The binder covered a sheet of strands and the adjoining loops on an allene oxide cyclase barrel-like domain-containing protein from Actinomycetes. It paired a short strand with one of the target's and laid helices and loops across the neighbouring surface. No binder here was made or tested; all structures and binding effects are predictions.

Target: MTGTAASLNRVDGAWADSTTLNFLHTLTGALRAWEAIPEVPLLTIPRAGVWEVNFQVRGVALLPAPGAANTDTGVVAGMYKNGALVAGTEAMVIYHSELAGDQGKQIQATGSRQFMHLFAAGDTVGLGAYRLGTFGSAAVVSNGDGRTYISAHWVAPEGDTPA

Starting binder: DNDLEAFLNRDDNTTIDYSPHLPKHYKGGEIDFEDQKKAFLDAVESYGGKELSPEARKQLSEFFDQMEKNYKAEMKALEQ

The two are predicted to dock like this:
């Protein structure tokens, strides 16, 4: 029932220190195919109820030069719960489209989402992503400054969520 | 430890055109992925103001190589 002083000062939360993450995860799956981003540690939800989830994803995307007639590239990210995407959690991190030409490009951008979700104790939470763009390449990145992360904090017991 | 920190620590949303690093005679409609990869890596070094370490070059090369794989797979499918 009671905890230490540190435990009593915490809002019920799930998080990891994202400032230690330094990676480039190339999205090697098929176009629009979700894949987990394992470089972001899975979180375990410690208490059932309604949680506010926040995530942020830094993406990098490439277009070739010369491209096909019309080309695009992009990164879409979302929350994985228990190893599967949760529909409706998607964020468009990068979408870039242009007419074909002599230009090869790289694009970097950061996208984020905030939402409420009902969890059971023991549910795992992580990030997934997929690439857009027939001809391009895409990656999820973090650079030791916390740009890619997922976290959550408890808000209410089940049944308090508005319809 | 990771030269990619300078590349990845850019704070603004950015678009970098690496085409200026391609050979002058490079033409649209024909892709030489070795020339493009060199141009991409040169653009990263130019923007970052320093040479990439061997580890950083490998990571960025693999990232670029995925684009070549995606392109070639799509072009092969279109030929079917």

Each mutant was compared with the parent, the best binder up to that point. Mutations always refer to the binder.

## Mutant 1: Y18->P

The Y18->P mutant's predicted grip was looser than the parent's. Just past the binder's strand, tyrosine had hydrogen-bonded to the backbone of target L63, paired with G104 and packed against K105. Proline merely rested on G104, probably because it lacks both the long side chain and a backbone NH.

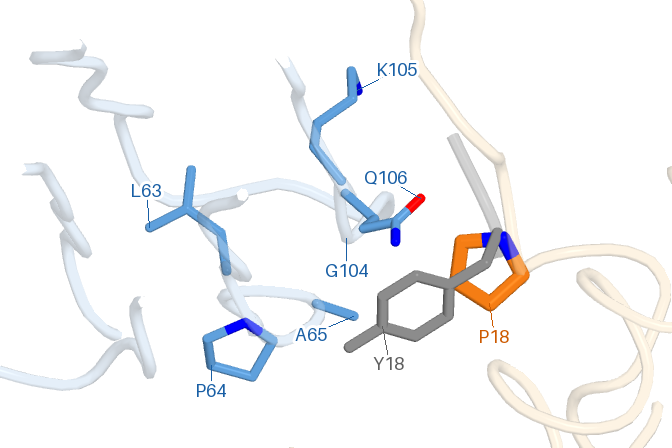
Y18->P near target L63, G104 and K105, with the old side chain gray, the new one orange and target residues blue. Dashes in these pictures mark polar contacts in a single prediction; only those that persist from model to model count as bonds in the text.

## Mutant 2: E5->K and E74->K

With E5->K and E74->K, predicted affinity held steady. Loop position 5 still only grazed target N143, and position 74, in the second helix, still packed on target T134 and F135. Neither contact seemed to depend on charge.

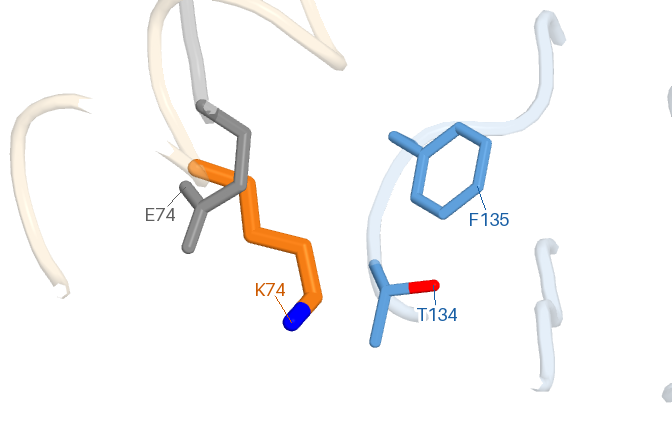
E74->K beside target T134 and F135.

## Mutant 3: D11->S and E30->G

For D11->S with E30->G, computed binding was essentially unaltered. Both loop positions were peripheral: aspartate had brushed target R147, serine brushed R58 and R147, and position 30 made no lasting contact either way.

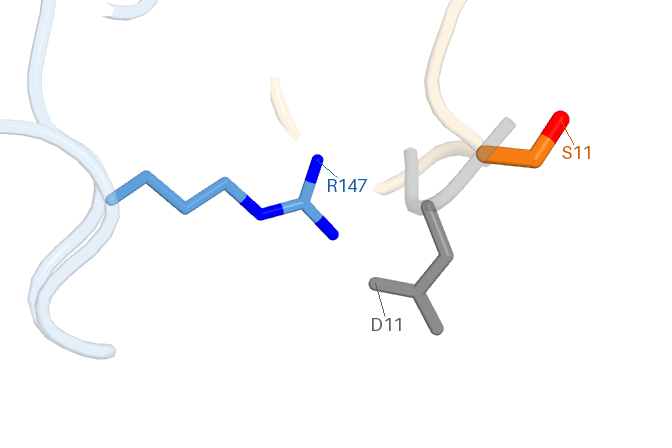
D11->S near target R147.

## Mutant 4: F63->L

F63->L was predicted to strengthen binding, and this mutant became the parent. From the second helix, leucine kept the packing on target L62, S137, A138 and A139 and the backbone hydrogen bond to S137, but gave up L24, T26 and V60. Those losses do not explain a gain. Perhaps the smaller side chain let the helix settle, since binder Q66 now reached target S137.

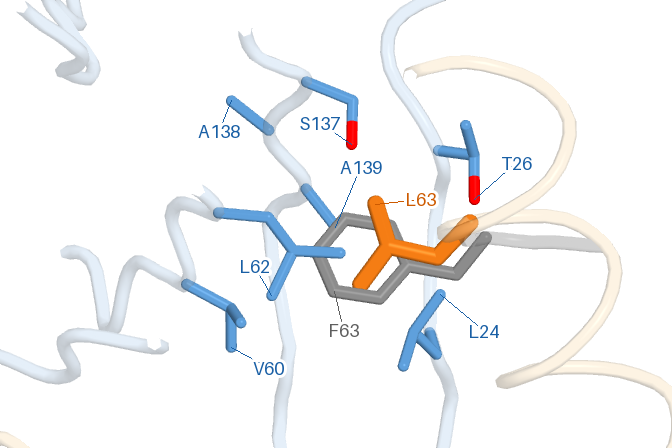
F63->L among target L24, T26, V60, L62 and S137 to A139.

## Mutant 5: Y26->L and N70->P

Together, Y26->L and N70->P severely impaired predicted engagement. Loop residue 26 lost target P66. Asparagine 70 had packed on target R131 and hydrogen-bonded to the G136 backbone, whereas proline touched only F135. Further along, binder E74 lost target T134 and M75 lost F135. Proline plausibly distorted the second helix, though neither mutation was tried alone.

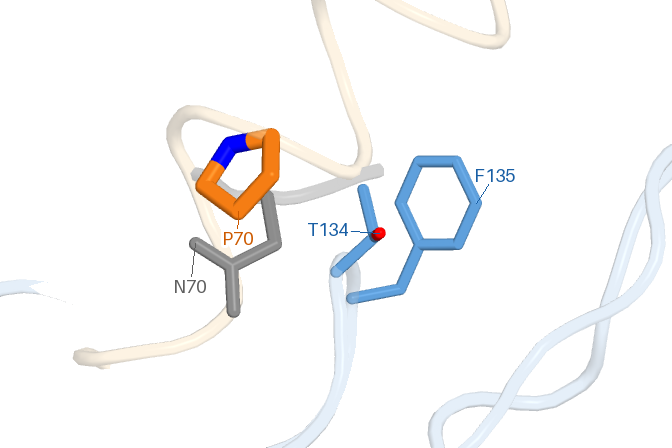
N70->P near target T134 and F135, with the old binder overlaid on the new pose.

## Mutant 6: F40->D and Q66->S

Grafting F40->D and Q66->S onto the parent greatly loosened its modelled grip. Phenylalanine in the first helix had packed on target L62 and Q106; aspartate held neither. In the second helix, glutamine had lain against target T26, T28 and S137, while serine barely reached that surface. Lost packing at either site, or a charge beside leucine, could have been responsible.

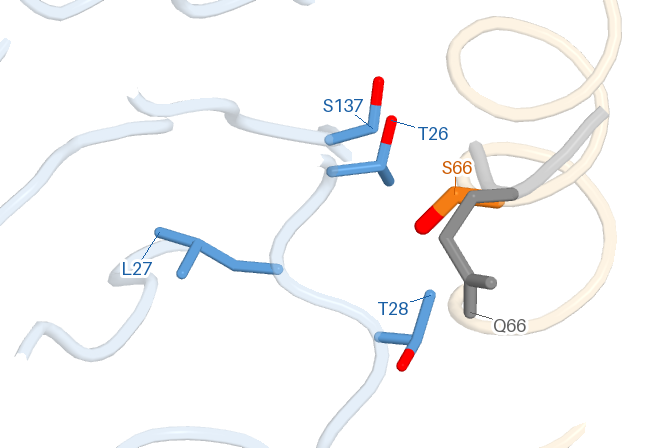
Q66->S near target T26, L27, T28 and S137.

## Mutant 7: M67->F

The M67->F mutant was predicted to hold the target less tightly. Methionine had reached from the second helix to target L62, L63, P64, G136 and S137. Phenylalanine kept P64 and G136 and added F135, but lost the rest. A rigid ring apparently could not follow this surface as the flexible chain had.

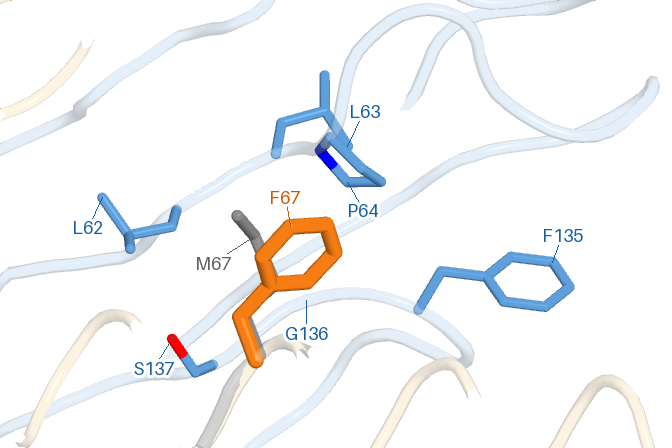
M67->F among target L62 to P64 and F135 to S137.

## Mutant 8: G28->S

With G28->S, expected affinity stayed about level. This loop residue exchanged a glancing contact with target P66 for an equally faint one with D102.

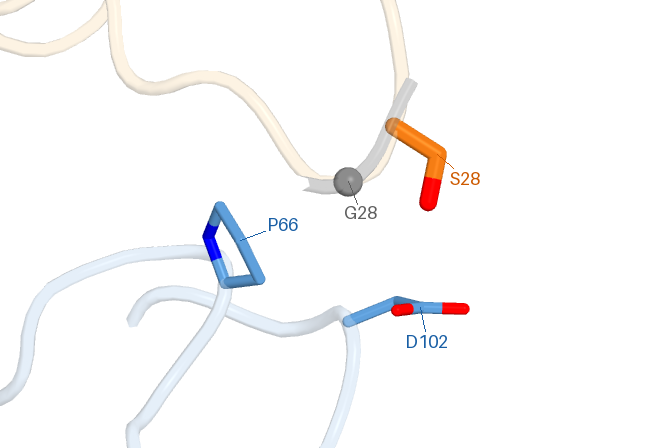
G28->S near target P66 and D102.

## Mutant 9: N2->R

Computed binding was much the same for N2->R. Near the binder's N-terminus, asparagine had packed on target N22 and made a backbone hydrogen bond to it. Arginine lay against N143 instead, perhaps an even trade.

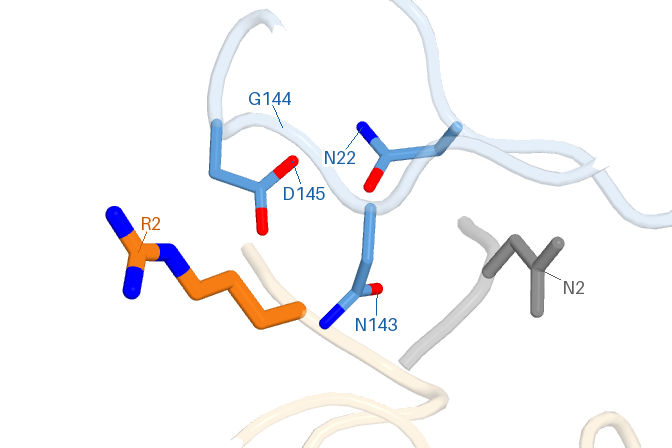
N2->R near target N22 and N143, with the old binder overlaid on the new pose.

## Mutant 10: E62->I

E62->I was predicted to leave binding unchanged. On the second helix, isoleucine packed against target T26, which glutamate had only skimmed, but this extra contact seemed too minor to matter.

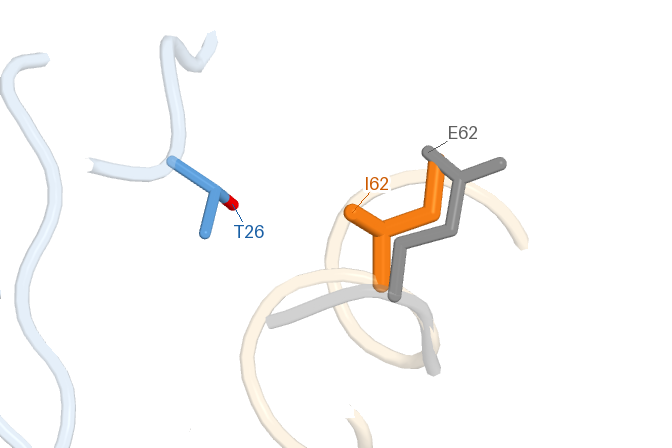
E62->I beside target T26.

## Mutant 11: Y18->L and S19->L

When the binder took on Y18->L and S19->L, its predicted engagement fell sharply. Leucine 18 packed on target Q106, abandoning tyrosine's hydrogen bonds to L63 and G104. Leucine 19 touched G104 but could not replace serine's hydrogen bond to its backbone. Binder I31 and Q36 also released target P66 and A65. The loop probably needed its polar anchors, although the two mutations' shares were unresolved.

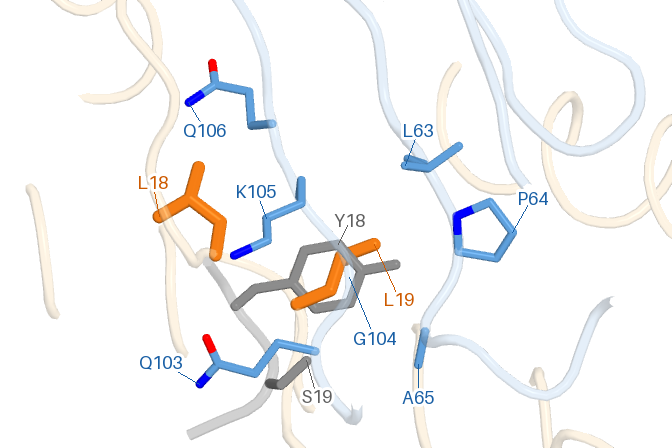
Y18->L and S19->L near target L63 to A65 and Q103 to Q106.

## Mutant 12: D17->S and L63->Q

Adding D17->S and L63->Q left the modelled grip about where it was. Strand residue 17 lost its packing on target Q103. Glutamine 63 kept target L62, A139 and the backbone bond to S137, packed on T26 and hydrogen-bonded to the V60 backbone. That bond may have offset the cost of a polar group there.

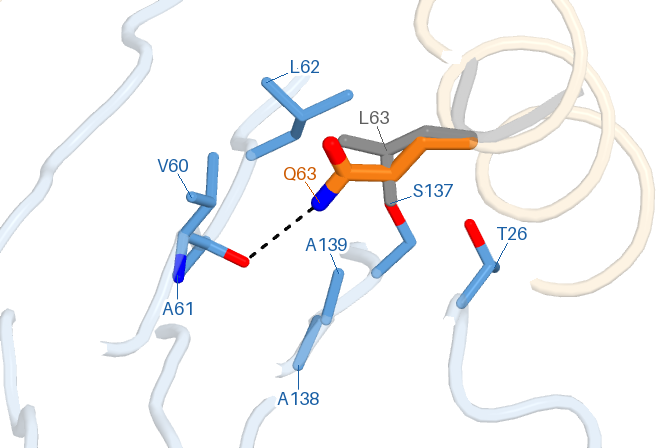
L63->Q near target T26, V60, L62 and S137 to A139.

## Mutant 13: F7->Y

The F7->Y mutant's predicted hold was neither tighter nor looser. Both rings packed from the N-terminal loop onto target V60, Q106 and Q108. The new hydroxyl bonded to Q106, but binder N2 and L4 lost target N22 and L24, possibly cancelling any benefit.

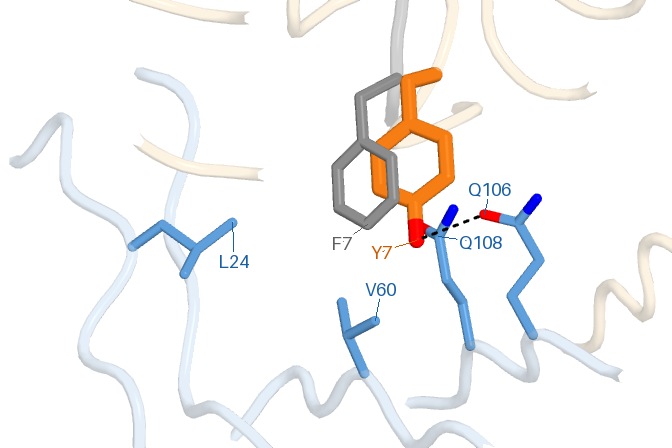
F7->Y among target L24, V60, Q106 and Q108.

## Mutant 14: N2->L and F40->W

With N2->L and F40->W, predicted affinity rose, and this mutant became the parent. Leucine retained the contacts with target N22 and extended to F23. Tryptophan kept the packing on target L62 and Q106 and added a hydrogen bond to Q106, which an indole NH can donate and phenylalanine cannot. Either mutation, or both, could have supplied the gain.

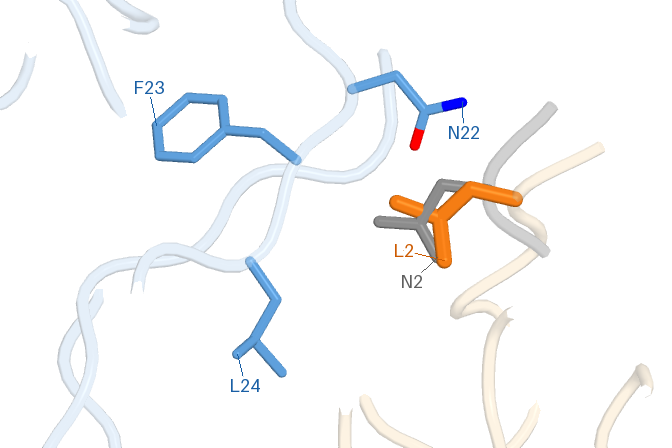
N2->L beside target N22, F23 and L24.

## Mutant 15: Y26->F

Y26->F made no appreciable difference to computed binding. By now this loop position had no persistent target contact with either ring, so the hydroxyl appeared dispensable.

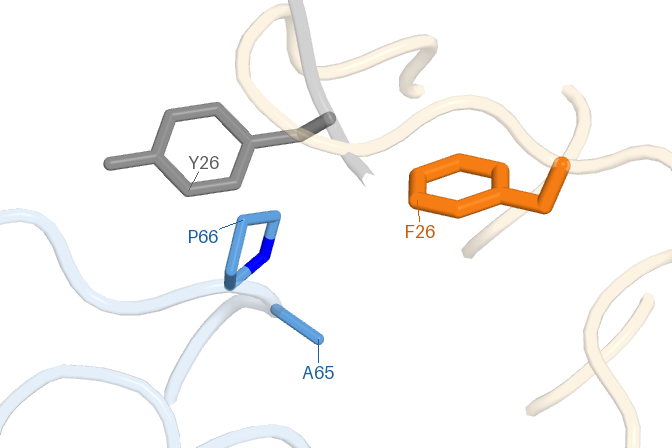
Y26->F near target A65 and P66, with the old binder overlaid on the new pose.

## Mutant 16: Y26->F and M67->F

Y26->F combined with M67->F was predicted to weaken binding. F26 only grazed target P66, while F67 again traded target L62, L63 and S137 for F135. Since Y26->F alone had been neutral and M67->F had hurt the earlier parent, losing methionine was the likely cause.

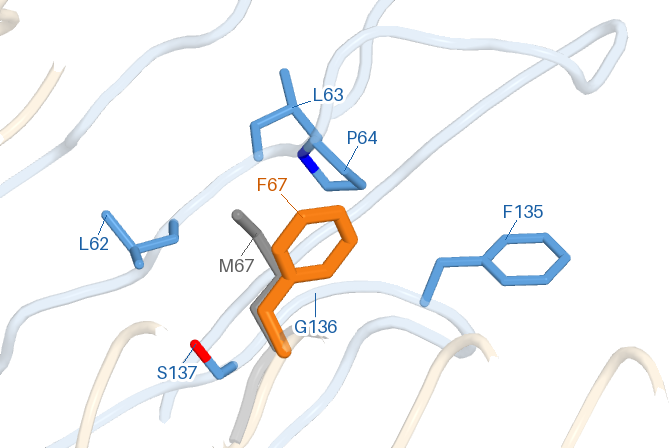
M67->F among target L62 to P64 and F135 to S137.

## Mutant 17: S19->K

With S19->K, predicted engagement was preserved. This loop residue lost its hydrogen bond to the backbone of target G104 and packed on Q103 instead. Binder D17 gained a salt bridge to target K105, which may have compensated. Serine's replaceability pointed toward Y18 as the larger loss in mutant 11.

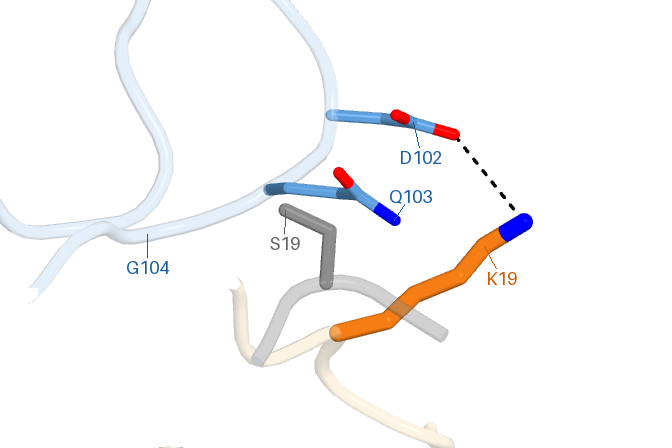
S19->K near target D102, Q103 and G104.

## Mutant 18: E34->D

Grafting E34->D onto the parent left its modelled grip unchanged. Neither acid, on the first helix, made a sustained contact with the target.

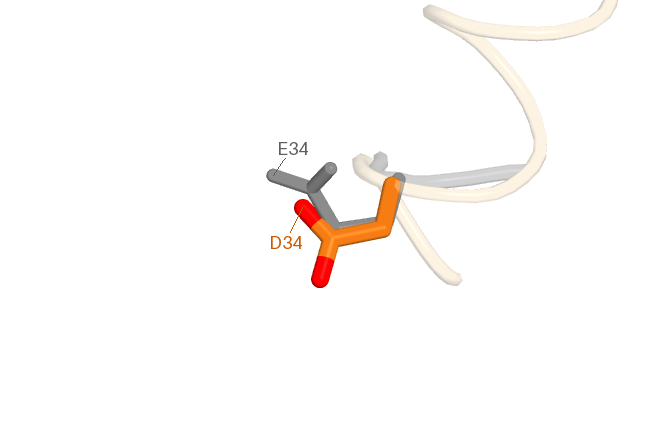
E34->D, with no target residue close enough to be drawn.

## What the target wanted

The best design was mutant 14, carrying F63->L, N2->L and F40->W. It was predicted to bind far better than the starting binder, with a confidently modelled interface.

Final binder: DLDLEAFLNRDDNTTIDYSPHLPKHYKGGEIDFEDQKKAWLDAVESYGGKELSPEARKQLSELFDQMEKNYKAEMKALEQ

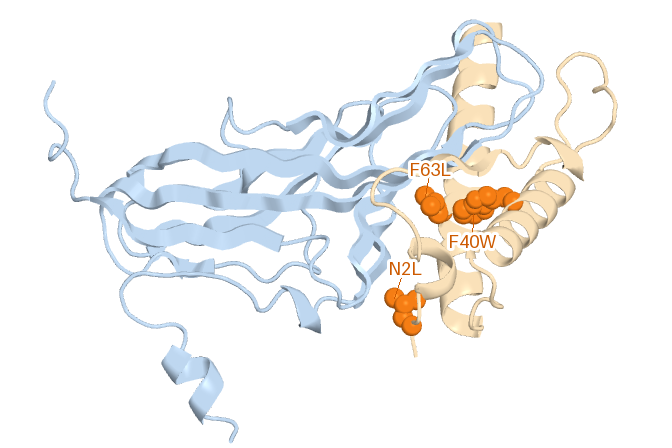
The final complex, with the target pale blue, the binder pale orange and the mutated side chains as orange spheres.

The predictions favored keeping binder T14 and I16 paired with target Q108 and Q106, followed by Y18 bridging the backbones of target L63 and G104. Around target L62, they favored a large aromatic at binder position 40, leucine over phenylalanine at 63, and flexible methionine at 67. Glutamine at 63 was tolerated alongside D17->S. Tryptophan at 40 and leucine at 2 were supported only as a pair. Either phenylalanine or tyrosine suited position 7, over target V60.

Binder Q66 and N70 appeared worth keeping against target T26, T28, R131 and G136, though each was changed only with a second mutation. The predictions argued against proline at 18 and phenylalanine at 67 and, from double mutants, against leucine at 18, helical proline at 70, and aspartate at 40 with serine at 66. Peripheral binder positions such as 5, 28, 30 and 34 tolerated the changes tried but offered no predicted gain.